# A minibinder against a BrnT family toxin

The target is a BrnT family toxin from Gammaproteobacteria.

Target sequence: MKTFRIQYDEAKNIANQRKHKGISLADAEPVFYDEAGLTIQDHDHHEERWVTMGTDAKGRILIVAYTYRDPDFVRIISARLASKNEQRHYLGA

Starting binder: MSAEELIAEIKRLIRELNRVLDRYYEKHRNFKIYFKWKEEITKYKYRHASLRGAPVPDVKALEKLRGEVKDGIAEVEYLLRYGQ

Predicted starting complex, target first:
Amino acid sequence: MKTFRIQYDEAKNIANQRKHKGISLADAEPVFYDEAGLTIQDHDHHEERWVTMGTDAKGRILIVAYTYRDPDFVRIISARLASKNEQRHYLGA
Amino acid sequence: MSAEELIAEIKRLIRELNRVLDRYYEKHRNFKIYFKWKEEITKYKYRHASLRGAPVPDVKALEKLRGEVKDGIAEVEYLLRYGQ
Repeated sequence: MKTFRIQYDEAKNIANQRKHKGISLADAEPVFYDEAGLTIQDHDHHEERWVTMGTDAKGRILIVAYTYRDPDFVRIISARLASKNEQRHYLGA
Repeated sequence: MSAEELIAEIKRLIRELNRVLDRYYEKHRNFKIYFKWKEEITKYKYRHASLRGAPVPDVKALEKLRGEVKDGIAEVEYLLRYGQ
């Protein structure tokens, strides 16, 4: 069974909830187990960053930004609701 | 093979690639390879959706995509067996 080690900064978790309609970074974890999920690399000049769109435990389609950290952690940076256009791509894929 | 049959086969192959990639990750735990292939799968999904939605079937493009996904399965199977 596939499992991920998830981490996030608690200050960013609190900020994410204030900024994004109460969505916590912990709410993003189920997105990584969504078989229909869509993943792209978000190129940055200084670090490798990834974005995954997928469905959370409440049925919301989220956009989750993250990076990986050695030896085996997915570090979640932010989570938000997908826009209408983004949801259309998810449902059409 | 008809365009409809190719469309259905490509969907099945993309699911198989996803499953082989999950097995790869469980065995080798290489996040970089795993997420790079998740991105490739996402690109395959977008091409598949575009070809599926086309007003006129493009059988040549469907056959090319099928071949690419099959090659991806073989490559990830090789990584599963021999990679790190």

All structures and binding effects described here are predicted by computation, and none has been measured.

## The binder's second helix and its neighbours

Trial 1 puts phenylalanine in place of the binder's Lys45 and serine in place of Ala49, and the variant ranks far lower. Lys45 donates hydrogen bonds to the backbone of target Glu35 and Gly37. Phenylalanine still rests against target Leu38, but its ring cannot supply those bonds. That is the likelier cause, since position 49 only grazes the target's C-terminus either way. The starting design remains the parent, the best design so far, which changes only when a variant ranks higher.

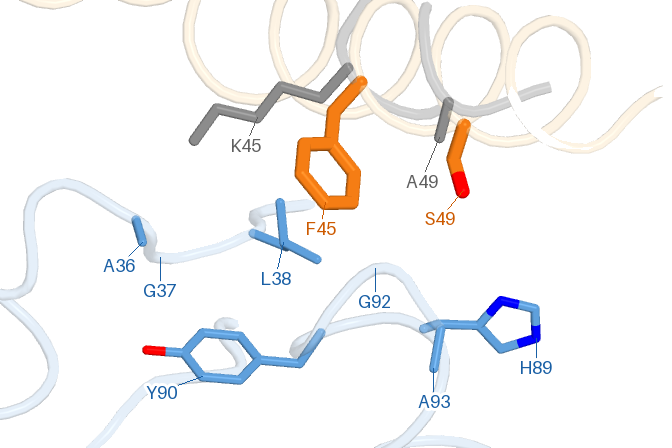
Phe45 and Ser49 near target Gly37, Leu38 and Gly92, with old side chains gray, new ones orange and target residues blue. Throughout, dashed lines are the polar contacts of just the one model drawn; the discussion ignores those that don't recur across predictions.

In trial 2, isoleucine in place of Glu39 is predicted to bind much worse. The glutamate lies against target Ile40, Gln41 and Trp50 and hydrogen-bonds to the Gln41 backbone. With isoleucine, no reliable binding geometry emerges. A nonpolar side chain probably leaves that backbone group without a partner.

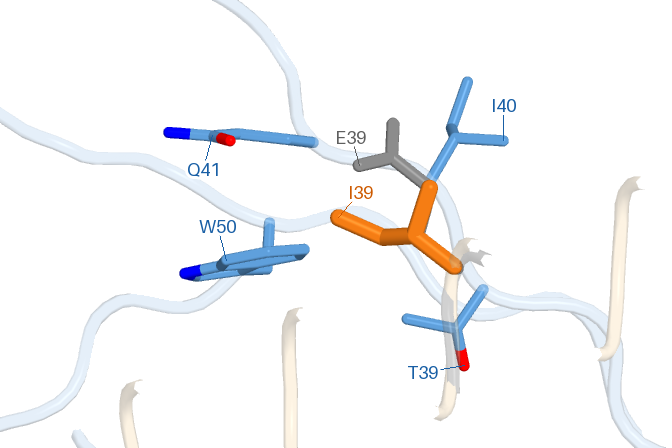
Ile39, overlaid on the parent's pose, beside target Ile40, Gln41 and Trp50.

Trial 3, with leucine in place of Glu26 and lysine in place of Tyr46, comes out far behind in the prediction. In the parent, Glu26 hydrogen-bonds to the backbone of target Met1 and Lys2, while Tyr46 covers target Leu38. The variant cannot be placed with confidence. Leucine forfeits the bonding group and lysine brings charge to a nonpolar contact, so either could be responsible.

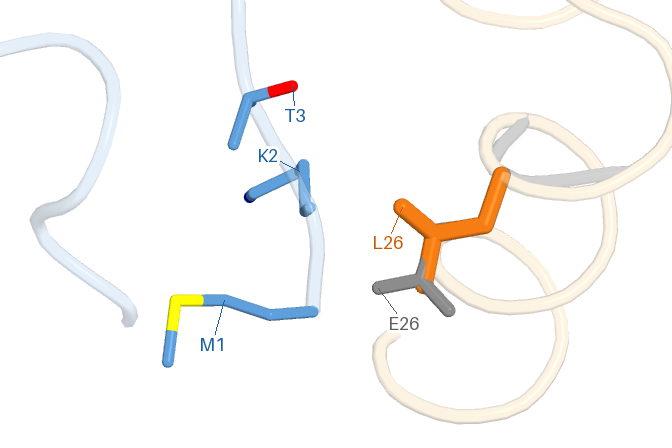
Leu26, overlaid on the parent's pose, near target Met1, Lys2 and Thr3.

Trial 4 has histidine in place of Tyr46 and glycine in place of Ala49. The predicted effect is strongly negative, and the binding geometry is again uncertain. Histidine offers target Leu38 a more polar ring, and glycine tends to destabilize helices, but their effects cannot be separated.

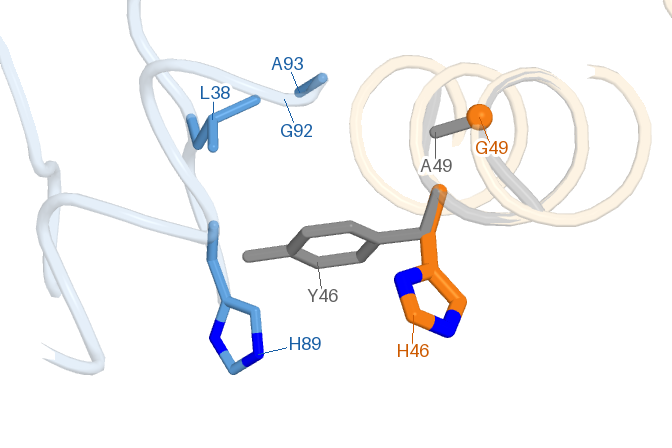
His46 and Gly49, overlaid on the parent's pose, near target Leu38, His89 and Gly92.

With phenylalanine in place of Tyr25 and leucine in place of Tyr46, trial 5 ranks far higher. Phe25 keeps the tyrosine's contact with target Phe4, Leu46 only brushes target Leu38, and the binder's Phe35 now reaches target Tyr68. Both replacements remove a hydroxyl, which may suit these nonpolar surroundings, though the contacts hardly explain so large a gain. Neither can be credited alone, and both pass into the new parent.

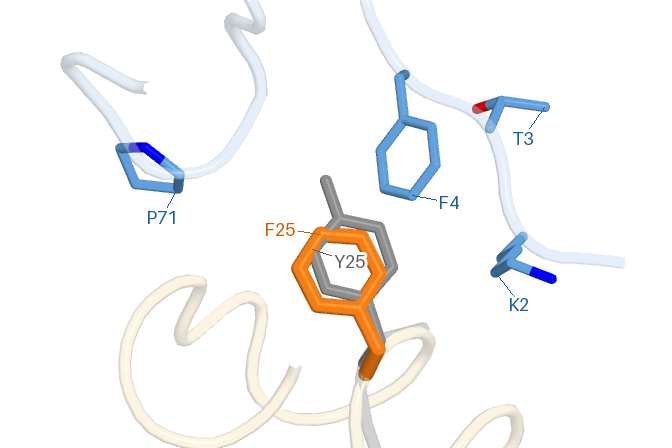
Phe25 beside target Lys2, Thr3 and Phe4.

## The start of the second helix and the turn before it

Trial 6 places proline in place of Phe31 and is predicted to bind worse. The phenylalanine sits among target Phe4, Tyr68 and the stretch from Pro71 to Val74, whereas proline reaches only Tyr68. The binder's Lys32 also loses a salt bridge to target Glu48. Proline seems too compact to fill this largely hydrophobic pocket.

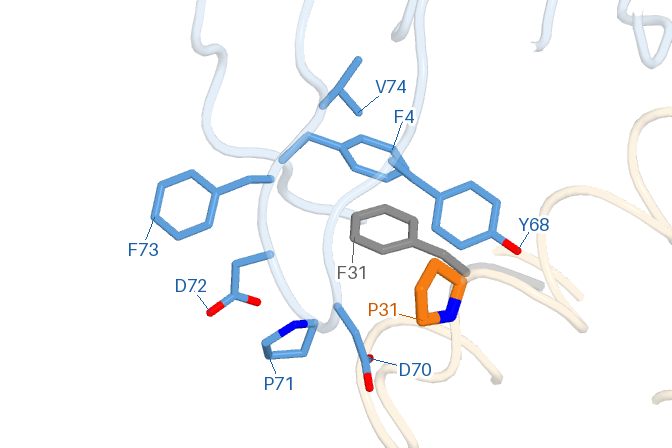
Pro31 facing target Phe4, Tyr68 and Pro71 to Val74.

Serine in place of Gly53, in trial 7, leaves the ranking essentially unchanged. Neither residue makes lasting contact with the target, which fits the neutral result. The parent keeps glycine.

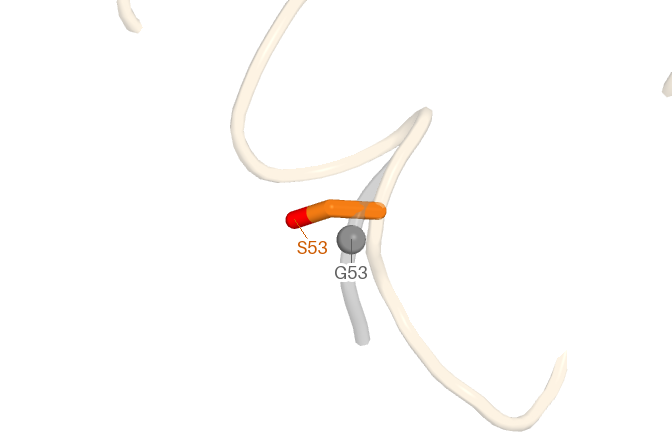
Ser53, with no target residue near enough to be drawn.

Trial 8, with glutamate in place of Lys36 and proline in place of Ala49, ranks lower. Glu36 still lies on target Trp50 but lacks the lysine's hydrogen bond to target Gln41. Pro49 loses alanine's light contact and may distort the helix. Farther away, the binder's Asp22 gives up its salt bridge to target Lys2 and Tyr34 leaves target Phe4. New contacts with target Asp70 and Gly92 apparently do not compensate.

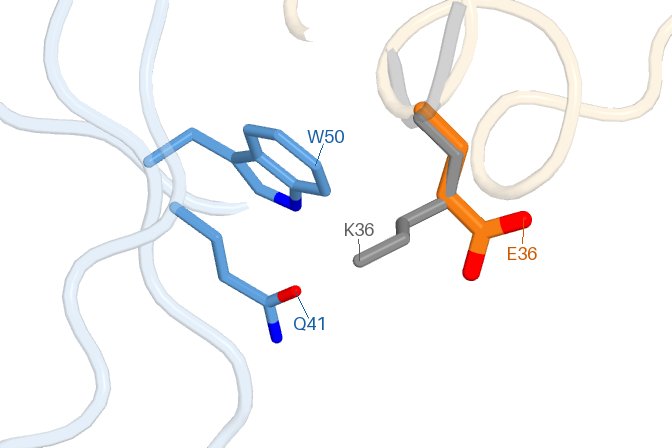
Glu36 beside target Gln41 and Trp50.

In trial 9, aspartate in place of Phe31 and tyrosine in place of Lys36 leave the design far behind in the prediction. No dependable arrangement of the complex is found. Aspartate would bring a negative charge into the hydrophobic pocket, close to target Asp72, while tyrosine removes the amine that bonds to target Gln41. Either change could do harm.

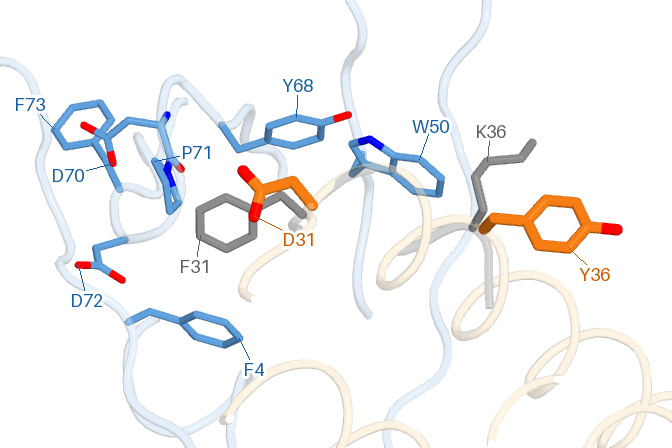
Asp31 and Tyr36, overlaid on the parent's pose, near target Trp50, Tyr68 and Asp72.

Trial 10 puts arginine in place of Phe31, and the predicted effect is strongly negative. Arginine touches target Tyr68 and hydrogen-bonds to the backbone of target Arg69, but abandons the rest of the pocket. The salt bridge from binder Lys32 to target Glu48 disappears too. An added hydrogen bond appears to be poor payment for lost hydrophobic packing.

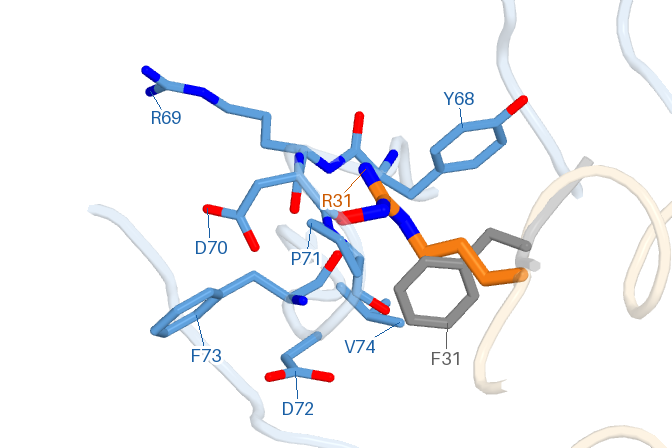
Arg31 near target Tyr68, Arg69 and Phe73.

## The target's sheet and its edge

Trial 11, with arginine in place of Tyr34 and tyrosine in place of Phe35, is predicted to bind much worse. Tyr34 rests on target Lys2 and Phe4, whereas arginine merely skims target Phe4 and Phe32. Tyr35 keeps target Trp50, Tyr66 and Tyr68 but loses Phe4. The binder's Asp22 and Glu26 also lose bonds to target Lys2 and Met1, respectively. Together, the replacements seem to loosen the hold on the target's N-terminus.

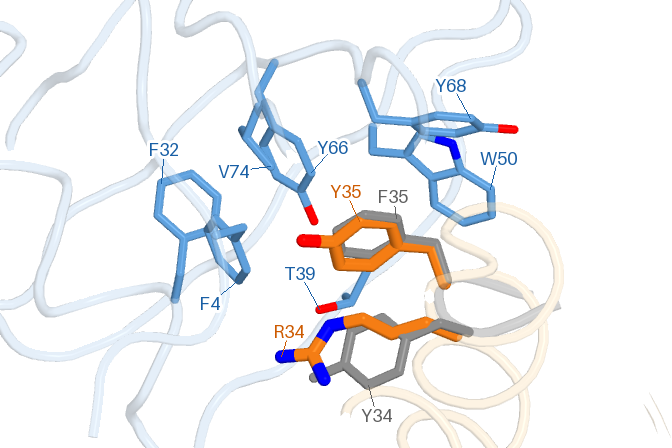
Arg34 and Tyr35 among target Phe4, Phe32, Trp50, Tyr66 and Tyr68.

With isoleucine in place of Leu46, trial 12 ranks about level with the parent. A faint contact with target Leu38 gives way to packing against target His89. The position seems to accept either aliphatic shape, and leucine stays.

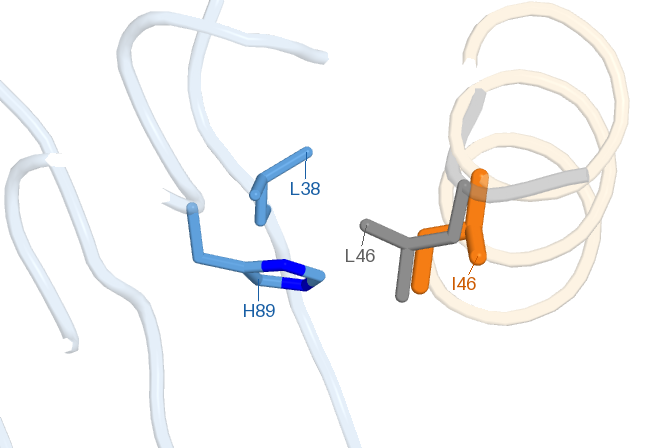
Ile46 with target Leu38 and His89.

Trial 13 uses aspartate in place of Glu39 and tyrosine in place of Arg52, and comes out behind in the prediction. Aspartate, one methylene shorter, still meets target Ile40 but loses Trp50 and the bond to the Gln41 backbone. The binder's Lys36 also parts from both Gln41 and Trp50. This suggests that reach matters at position 39, although Tyr52 may share the blame, since it loses arginine's bond to the backbone of target Gly92.

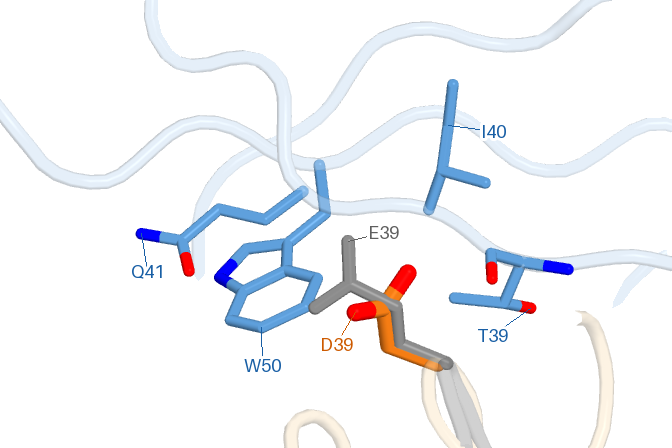
Asp39 near target Ile40, Gln41 and Trp50.

## The loop around target Asp72 and the residues across the interface

Tyrosine in place of Arg29 and aspartate in place of Lys36 make trial 14 rank far lower. In the parent, Arg29 links the backbone of target Thr3 to target Asp72 through a hydrogen bond and a salt bridge, and Lys36 engages target Gln41 and Trp50. The variant's position on the target is uncertain. Both replacements remove a long, positively charged donor, and either loss may matter.

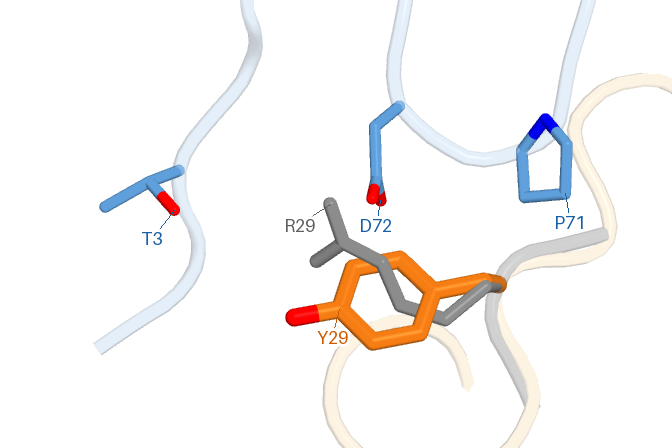
Tyr29, overlaid on the parent's pose, near target Thr3, Pro71 and Asp72.

Trial 15 puts leucine in place of Phe31 and is predicted to bind better. Leucine keeps target Tyr68, Asp72, Phe73 and Val74 while releasing Phe4 and Pro71. The binder's Arg29 now packs against Asp72, and its Lys32 meets Tyr68 as Phe35 leaves that ring. A somewhat smaller hydrophobic side chain may fill the pocket while letting its neighbours settle closer. Leu31 is carried into the new parent.

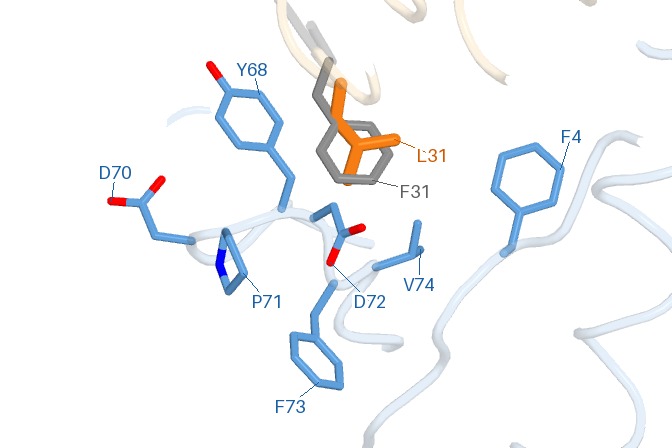
Leu31 among target Tyr68, Asp72, Phe73 and Val74.

In trial 16, arginine in place of Lys45 makes little difference to the prediction. Lysine bonds to the backbone of target Glu35 and Gly37, while arginine bonds to that of Ala36 and Gly37 and leans on Ala36. The binder's Phe25 loses contact with target Lys2. Either long donor seems able to serve this loop, and the parent retains lysine.

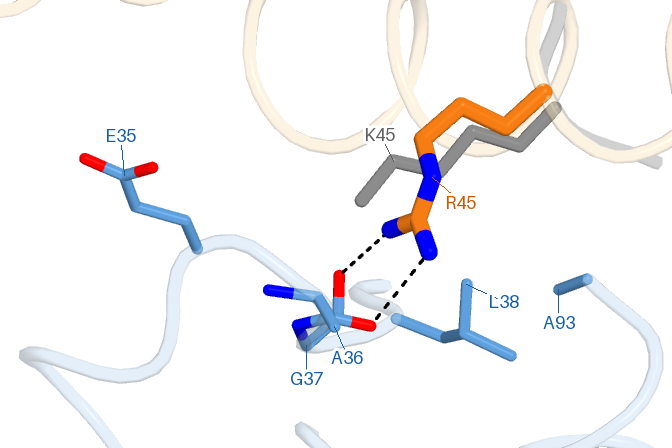
Arg45 beside target Glu35, Ala36 and Gly37.

Trial 17, with isoleucine in place of Leu31, ranks lower. Isoleucine picks up target Phe4 and Pro71, including a hydrogen bond between backbones at Pro71, but loses Val74. The binder's Tyr34 also loses its hydrogen bond to target Lys2. The contacts give no clear explanation, though branching next to the backbone may fit the pocket less well.

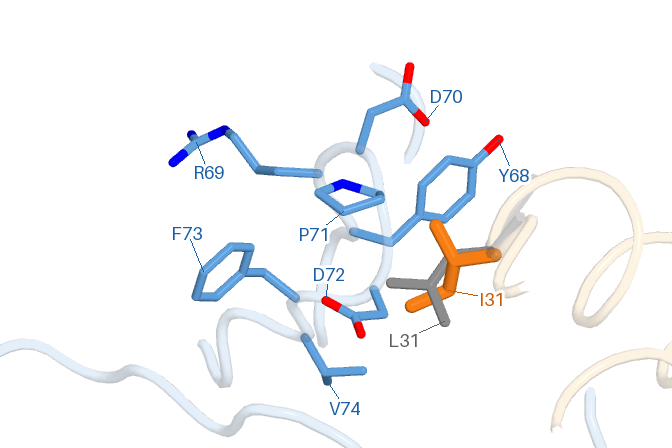
Ile31 near target Tyr68, Pro71, Phe73 and Val74.

Lysine in place of Arg29, in trial 18, has a negative predicted effect. The charge is preserved, yet lysine only grazes target Thr3, Pro71 and Asp72, with neither the backbone bond nor the salt bridge. Binder Phe35 regains target Tyr68, to no net benefit. Arginine's broad guanidinium group is probably what allows it to hold Thr3 and Asp72 at once.

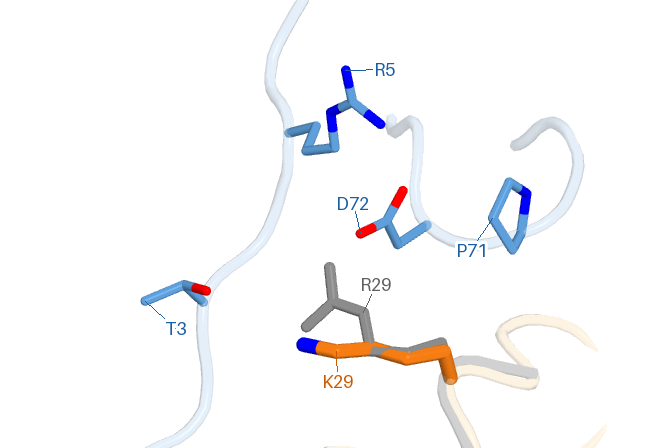
Lys29 near target Thr3, Pro71 and Asp72.

Trial 19 puts asparagine in place of Thr42 and comes out far behind in the prediction. Both residues pack against target Leu38 and Thr39, but only threonine hydrogen-bonds to the Thr39 backbone. Its hydroxyl appears well placed for this strand edge, and another polar group does not simply inherit that geometry.

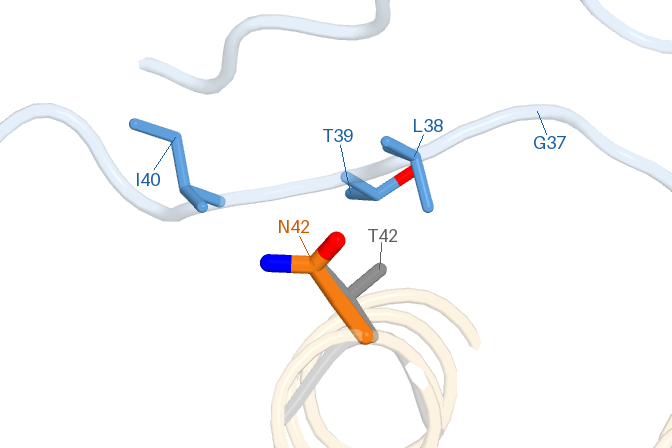
Asn42 beside target Leu38 and Thr39.

## What the target wants from a binder

The best design is that of trial 15, carrying Phe25, Leu31 and Leu46. It ranks far higher than the starting design, and its interface is predicted with confidence.

Final binder: MSAEELIAEIKRLIRELNRVLDRYFEKHRNLKIYFKWKEEITKYKLRHASLRGAPVPDVKALEKLRGEVKDGIAEVEYLLRYGQ

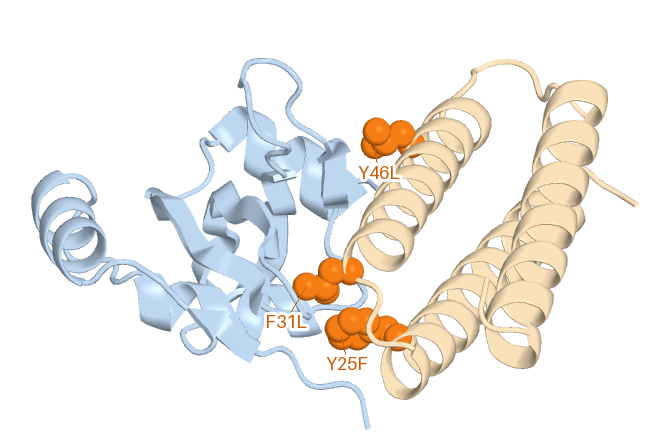
The final complex, with the target pale blue, the binder pale orange and side chains that differ from the start as orange spheres.

The predictions favor hydrophobic packing surrounded by precisely placed polar groups. At binder position 31, leucine suits the pocket by target Tyr68, Phe73 and Val74 better than phenylalanine or isoleucine, while proline and charged residues are best avoided. Phe25 and Tyr34 cover target Phe4, and Phe35 meets target Trp50 and Tyr66. Phe25 is favored together with an aliphatic residue at position 46, either leucine or isoleucine.

Much of the polar recognition involves the target's backbone. The predictions favor keeping the binder's Arg29 for Thr3 and Asp72, Glu39 for Gln41, and Thr42 for Thr39, with lysine or arginine at position 45 for the loop around Gly37. Binder Glu26, Lys36 and Arg52 also look worth keeping, although they were only replaced alongside other residues. Proline and glycine at position 49 warrant caution on the same limited evidence. Above all, the predictions discourage replacements that break these hydrogen bonds, even when charge or polarity is preserved.